Designing a minibinder for an SP-RING-type domain

How can a small protein cover exposed hydrophobic side chains while satisfying the polar groups around them? This site on the target, a metazoan SP-RING-type domain-containing protein, poses that problem with its mixture of leucines, tryptophans, glutamines and acids.

Target sequence: KRWFQSNNDDSIQQTGILVSLKCPITFKRIQLPARGADCKHIQCFDLQSYLQLNCDRGTWRCPVCNNSAQLEGLEVDQYIWGILSGVNNNKMEVEEITIDPSANWKAHSRETDEEASLSSF

Starting 71-residue minibinder: NMSKKGLSKEEQEEAELVNFVRRFRRLMRLDRKEGKPLPPEIKEFLKQVLINVLSSKQERYGKRAEEILNQ

Folding the sequences together gives this model.
Amino acid sequence: KRWFQSNNDDSIQQTGILVSLKCPITFKRIQLPARGADCKHIQCFDLQSYLQLNCDRGTWRCPVCNNSAQLEGLEVDQYIWGILSGVNNNKMEVEEITIDPSANWKAHSRETDEEASLSSF
Amino acid sequence: NMSKKGLSKEEQEEAELVNFVRRFRRLMRLDRKEGKPLPPEIKEFLKQVLINVLSSKQERYGKRAEEILNQ
């Protein structure tokens, strides 16, 4: 396929992982990113939205993978928190990011309509 | 005036609320024993989240949770 080092996951090691900054429950920007301890994905949901959804119903299932995500198993993702803090503080219109295997990230912004015009204050 | 309730009704609600808040407080403790201590900024946000969620269920739950968290 490509000249990757790994023969079983070549494209993954080159592209990194695309992660949404929007909560899968509300489709709005995540404020406090969380996951269940048993979740096997980087994608987070918004903690407040998750608690509001589950306090009345009590299903406590991750909206991404549907695994059990009970209150005691919830974890705040401090790495995504740092990214969100930067994005929110700079009023960036970033909906997705790319995270590479070295845990470096970059915005996956659409550059179609001059992302620079939005970032010029 | 608790002559009517004995230990059951309002005390059960209080105990359940306290228990829920205590379980949630574990998320806020920096000793998050699983090895991921939380910065104070995140702990404050978690406190606000809990209060907001419980208030949306019943106002008294949010107020009570706030009291417990501030103790």

All structures and outcomes here are computed predictions, untested by experiment. Each round mutates the working design, the best binder so far, and is judged against it. Residues belong to the binder unless marked as the target's.

1. Q: N52, in helix 2, only grazes target Q48. What does N52W do?
A: It is predicted to bind far worse, and the starting design stays. No reliable bound arrangement emerges, so contacts cannot explain the loss, though the indole may be too bulky here.

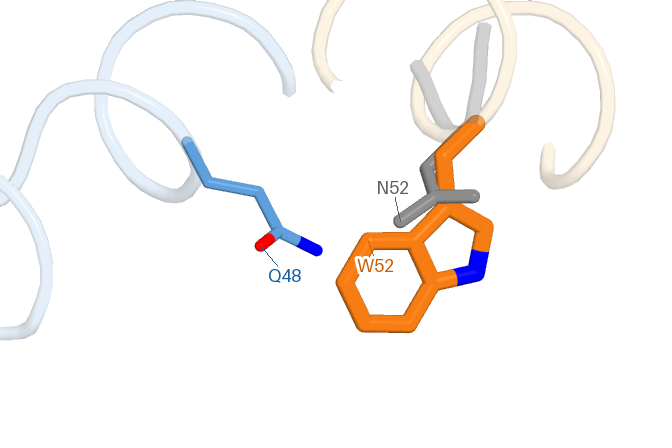
N52W beside target Q48, with the old side chain gray, the new one orange and target residues blue. In every panel, a dashed line is a polar contact in that particular model; a bond that most other predictions lack is treated as absent in the text.

2. Q: L27, in helix 1, rests against target L74. How does L27M fare?
A: It comes out far ahead in the prediction and joins the working design. M27 still meets target L74, while L38 loses its packing against target Q78. These contacts hardly explain the gain; perhaps flexible, unbranched methionine fits the surface more comfortably.

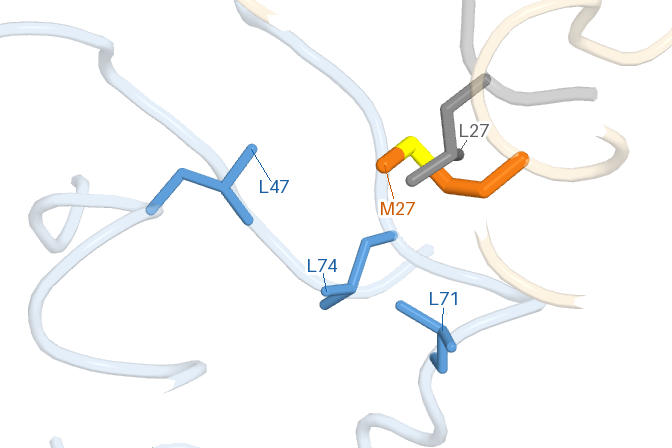
L27M with target L47, L71 and L74.

3. Q: In helix 2, L46 touches target L32 and V76, and V49 touches target L47 and Q48. What follows from L46M/V49A?
A: The pair is predicted to be advantageous and is kept. M46 retains leucine's partners and adds target L47, while A49 touches only target Q48. N52 now lies against that glutamine and hydrogen-bonds to it, although R23 and F45 lose some packing. The longer and shorter side chains may complement each other, but neither can be credited alone.

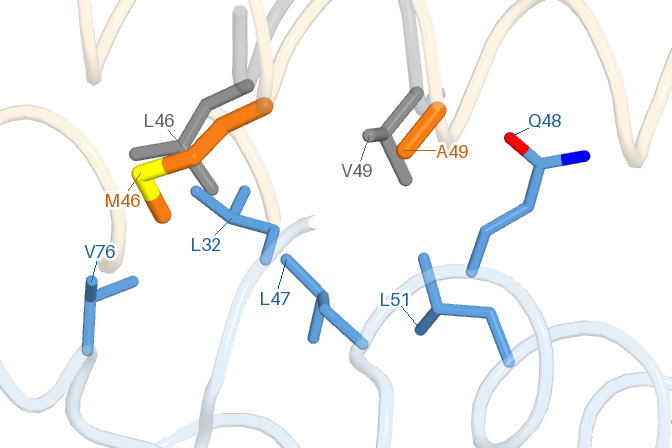
L46M/V49A with target L32, L47, Q48, L51 and V76.

4. Q: Loop residue P37 has no lasting target contact, while K57, in helix 2, touches target C55 and forms a salt bridge with target D56. What about P37A/K57R?
A: The prediction is essentially unchanged, and neither mutation is kept. A37 brushes target Q78. R57 loses target C55 but preserves the salt bridge, which may be what matters.

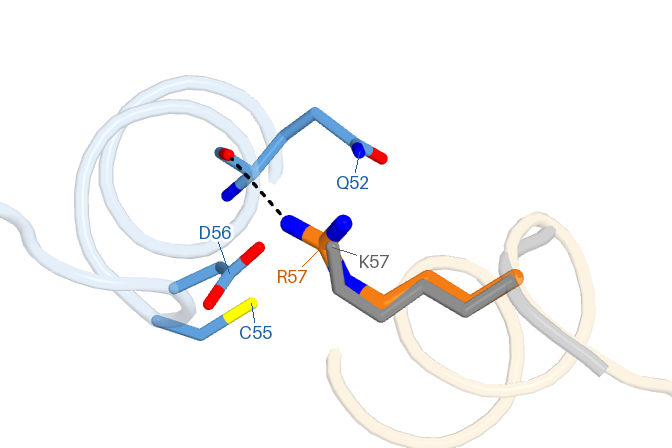
K57R with target Q52, C55 and D56.

5. Q: K36, in the same loop, has no steady partner on the target. Does K36P matter?
A: It is predicted to be tolerated, without benefit, and is left out. P36 skims target Q78 and L38 settles against it, but R32 loses its hydrogen bond to the backbone of target E72. These changes may cancel.

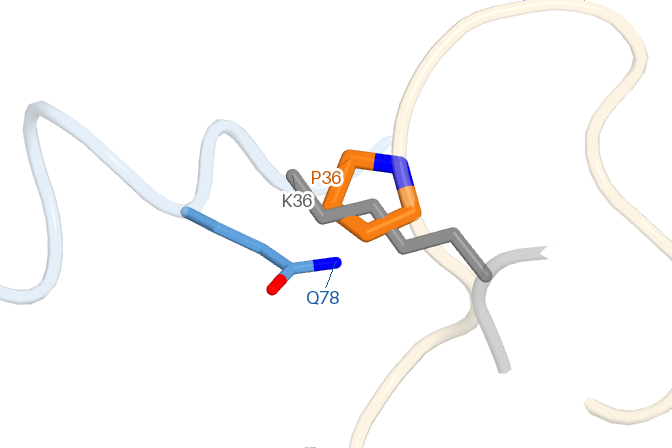
K36P with target Q78.

6. Q: F24, in helix 1, contacts target L51 and L71; V53, in helix 2, contacts target Q48, L51 and Q52. What happens with F24S/V53F?
A: The predicted effect is strongly negative, and both are discarded. The binder cannot be placed with confidence. Serine may strip away hydrophobic cover while phenylalanine crowds the interface, but their effects cannot be separated.

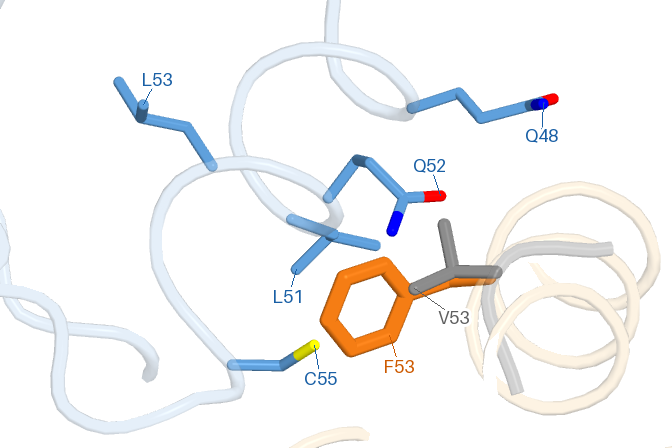
V53F overlaid on the working design's pose, with target Q48, L51, Q52, L53 and C55.

7. Q: K57 still touches target C55 and pairs with target D56. How does K57P compare?
A: It comes out far behind in the prediction and is dropped. P57 makes no steady contact, and the binder shifts. N52 and S56 lose their hydrogen bonds to target Q48 and Q52, respectively. Besides removing the charge, proline probably distorts helix 2, since it lacks a backbone amide hydrogen.

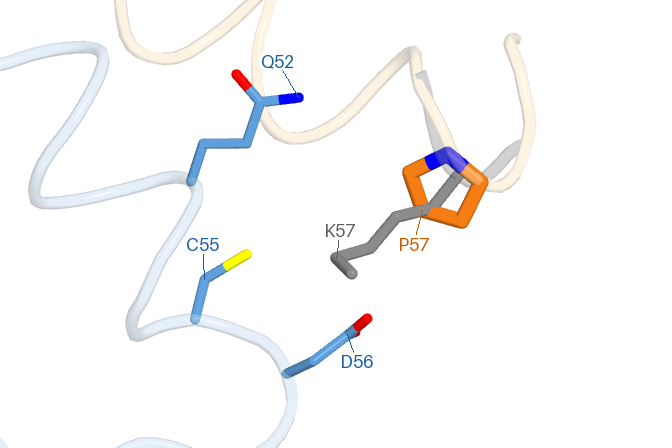
K57P with target Q52, C55 and D56.

8. Q: R23, in helix 1, leans on target L71 and forms a salt bridge with target E72. What does R23P bring?
A: The variant is predicted to bind worse, so arginine stays. P23 touches target L71, but M27 no longer does, the salt bridge disappears, and K33 approaches the similarly charged target R2. Lost charge pairing and helix strain may both contribute.

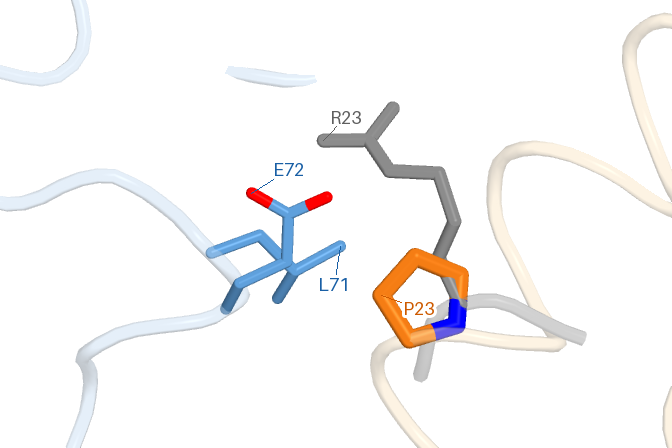
R23P with target L71 and E72.

9. Q: M46 spans target L32, L47 and V76, and A49 meets target Q48. What is the effect of M46L/A49T?
A: The predicted effect is negative, and the working design stands. L46 misses target L47. T49 touches target Q48, but N52 loses its hold there. M27 also loses target L71, while F45 regains target Q31. This largely reverses round 3, again suggesting that methionine and alanine suit these positions as a pair.

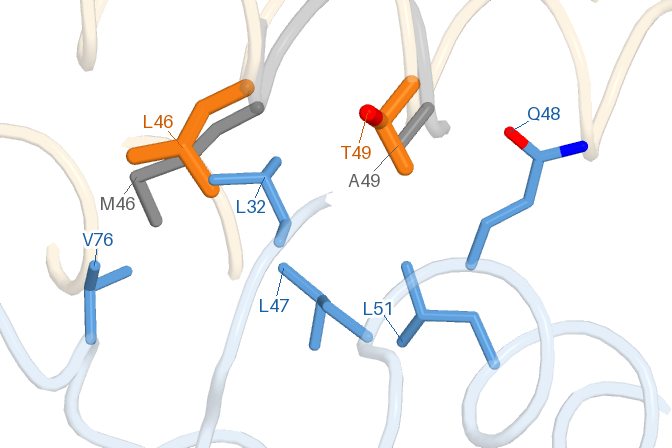
M46L/A49T with target L32, L47, Q48, L51 and V76.

10. Q: I42, in helix 2, sits against target V76, Q78 and W81. Where does I42W lead?
A: It is predicted to be severely damaging and is rejected. W42 keeps those partners and adds target D77, but P39 loses target Q78 and M46 loses target L32. The large ring plausibly props its neighbors away from the surface.

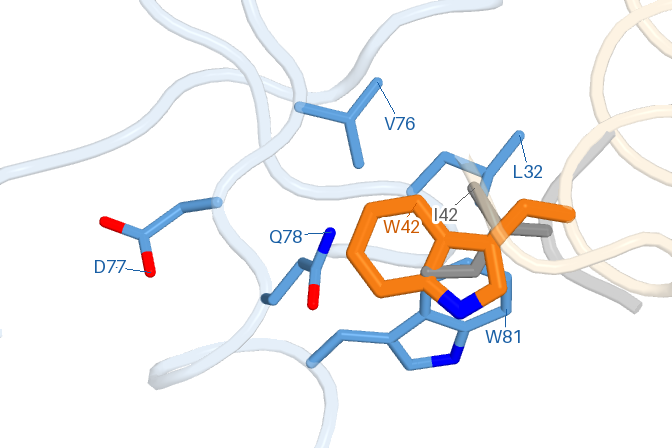
I42W with target L32, V76, D77, Q78 and W81.

11. Q: N52 hydrogen-bonds to target Q48, and V53 lies against target Q48, L51 and Q52. How does N52F/V53L do?
A: Predicted binding is far worse, so neither is retained. F52 scarcely reaches target Q48, L53 keeps only target L51 and Q52, and S56 loses its hydrogen bond to target Q52. Lost polar pairing and added bulk are likely causes, with each mutation's share unknown.

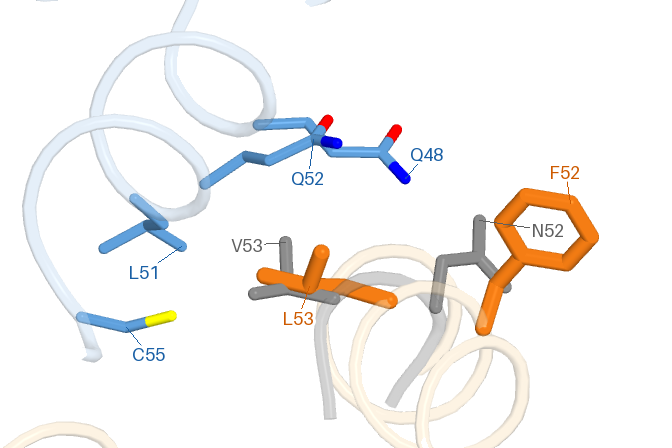
N52F/V53L with target Q48, L51, Q52 and C55.

12. Q: M46 covers target L32, L47 and V76. What comes of M46Y?
A: It falls far behind in the prediction, and methionine remains. Y46 keeps target L47 and V76 but loses target L32, and P39 parts from target Q78. A rigid ring probably cannot follow this surface as methionine does.

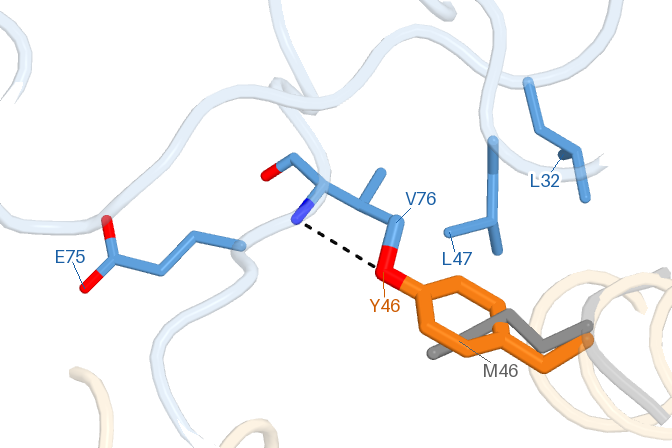
M46Y with target L32, L47, E75 and V76.

13. Q: Neither Q12, in helix 1, nor Y61, in helix 3, steadily touches the target. What does Q12R/Y61F change?
A: The prediction stays about level, and the pair is not adopted. The new residues also lack steady contacts, which probably explains the result.

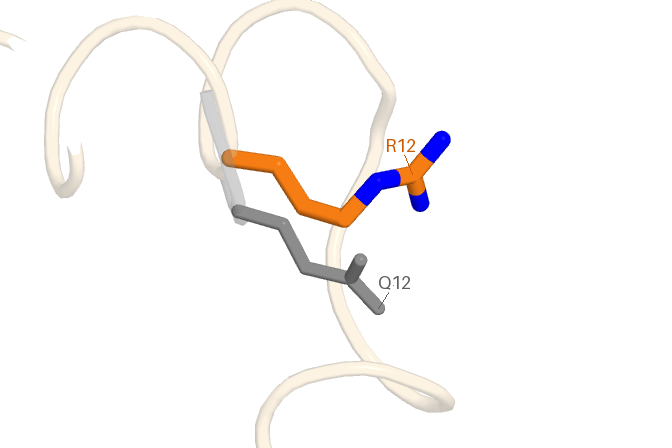
Q12R, with no target residue near enough to draw.

14. Q: F24 lies across target L51 and L71. How does F24A turn out?
A: It is predicted to be damaging and is set aside. A24 retains target L71 but loses target L51, although V53 gains target C55. The ring seems useful for bridging the leucines, which may also account for part of round 6.

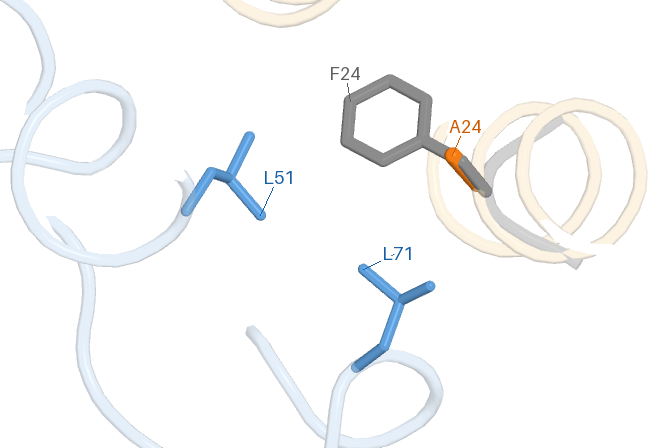
F24A with target L51 and L71.

15. Q: Loop residue R32 hydrogen-bonds to the backbone of target E72. What results from R32K?
A: The predicted effect is roughly neutral, and R32 stays. K32 gives up that bond and rests on target E75, apparently an even trade.

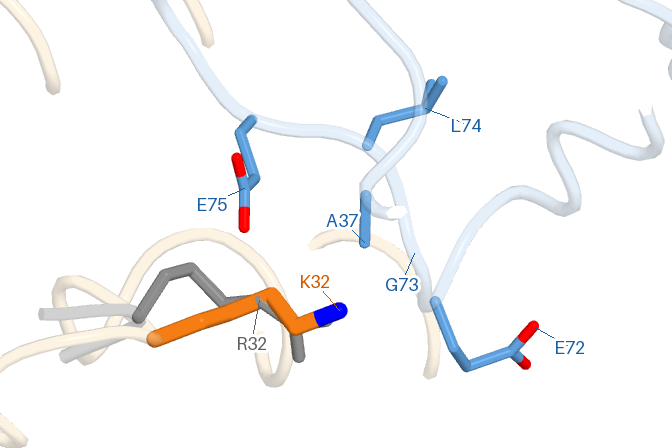
R32K with target A37, E72, G73, L74 and E75.

16. Q: L38, in the loop, makes only glancing contact with target Q78. What does L38Y do?
A: It is predicted to bind better and enters the working design. Y38 lies against target V76 and Q78 and hydrogen-bonds to the backbone of target V76. Tyrosine likely suits this spot because its ring covers surface while its hydroxyl can satisfy an exposed backbone group of the strand.

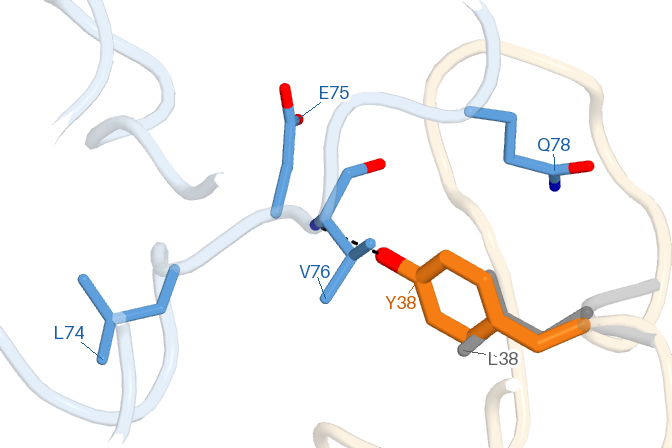
L38Y with target L74, E75, V76 and Q78.

17. Q: K57 forms its salt bridge with target D56. How does K57R fare alone?
A: It comes out about even in the prediction, so lysine stays. R57 keeps the bridge and also presses against target D56, while R32 loses its backbone hydrogen bond. As in round 4, either positive side chain seems adequate.

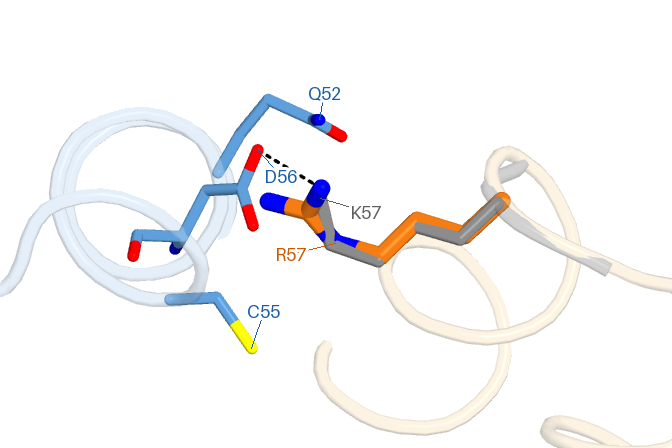
K57R with target Q52, C55 and D56.

The best design overall carries L27M/L38Y/L46M/V49A. It is predicted to bind far better than the starting design, with a confidently modelled interface.

Final sequence: NMSKKGLSKEEQEEAELVNFVRRFRRMMRLDRKEGKPYPPEIKEFMKQALINVLSSKQERYGKRAEEILNQ

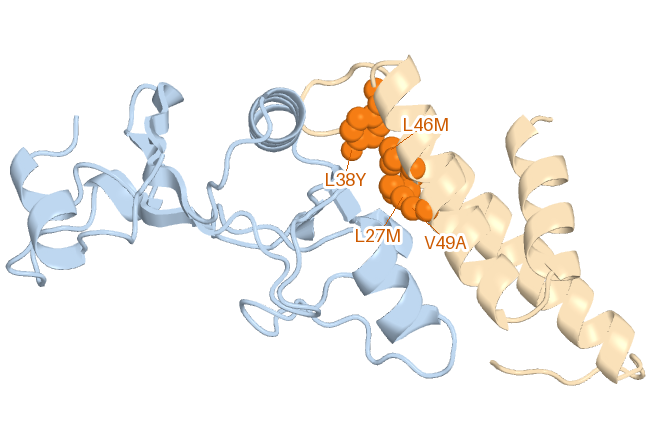
The final complex, with the target pale blue, the binder pale orange and side chains that differ from the start as orange spheres.

What does this target want? The predictions favor a closely fitted hydrophobic center. From helix 1, F20, aromatic F24 and flexible M27 together cover target L47, L51, W60, L71 and L74. From helix 2, medium-sized I42 meets target V76 and W81, aromatic F45 meets target L32 and W81, and compact V53 meets target L51. Flexible M46, paired with small A49, spans target L32, L47 and V76.

Around that center, the predictions favor matched polar groups: tyrosine at 38 for the backbone of target V76, N52 and S56 for target Q48 and Q52, and positive charges at 23 and 57 for target E72 and D56. They disfavor proline at helical positions 23 and 57, shrinking F24, and bulky aromatic rings at 42, 46 and 52.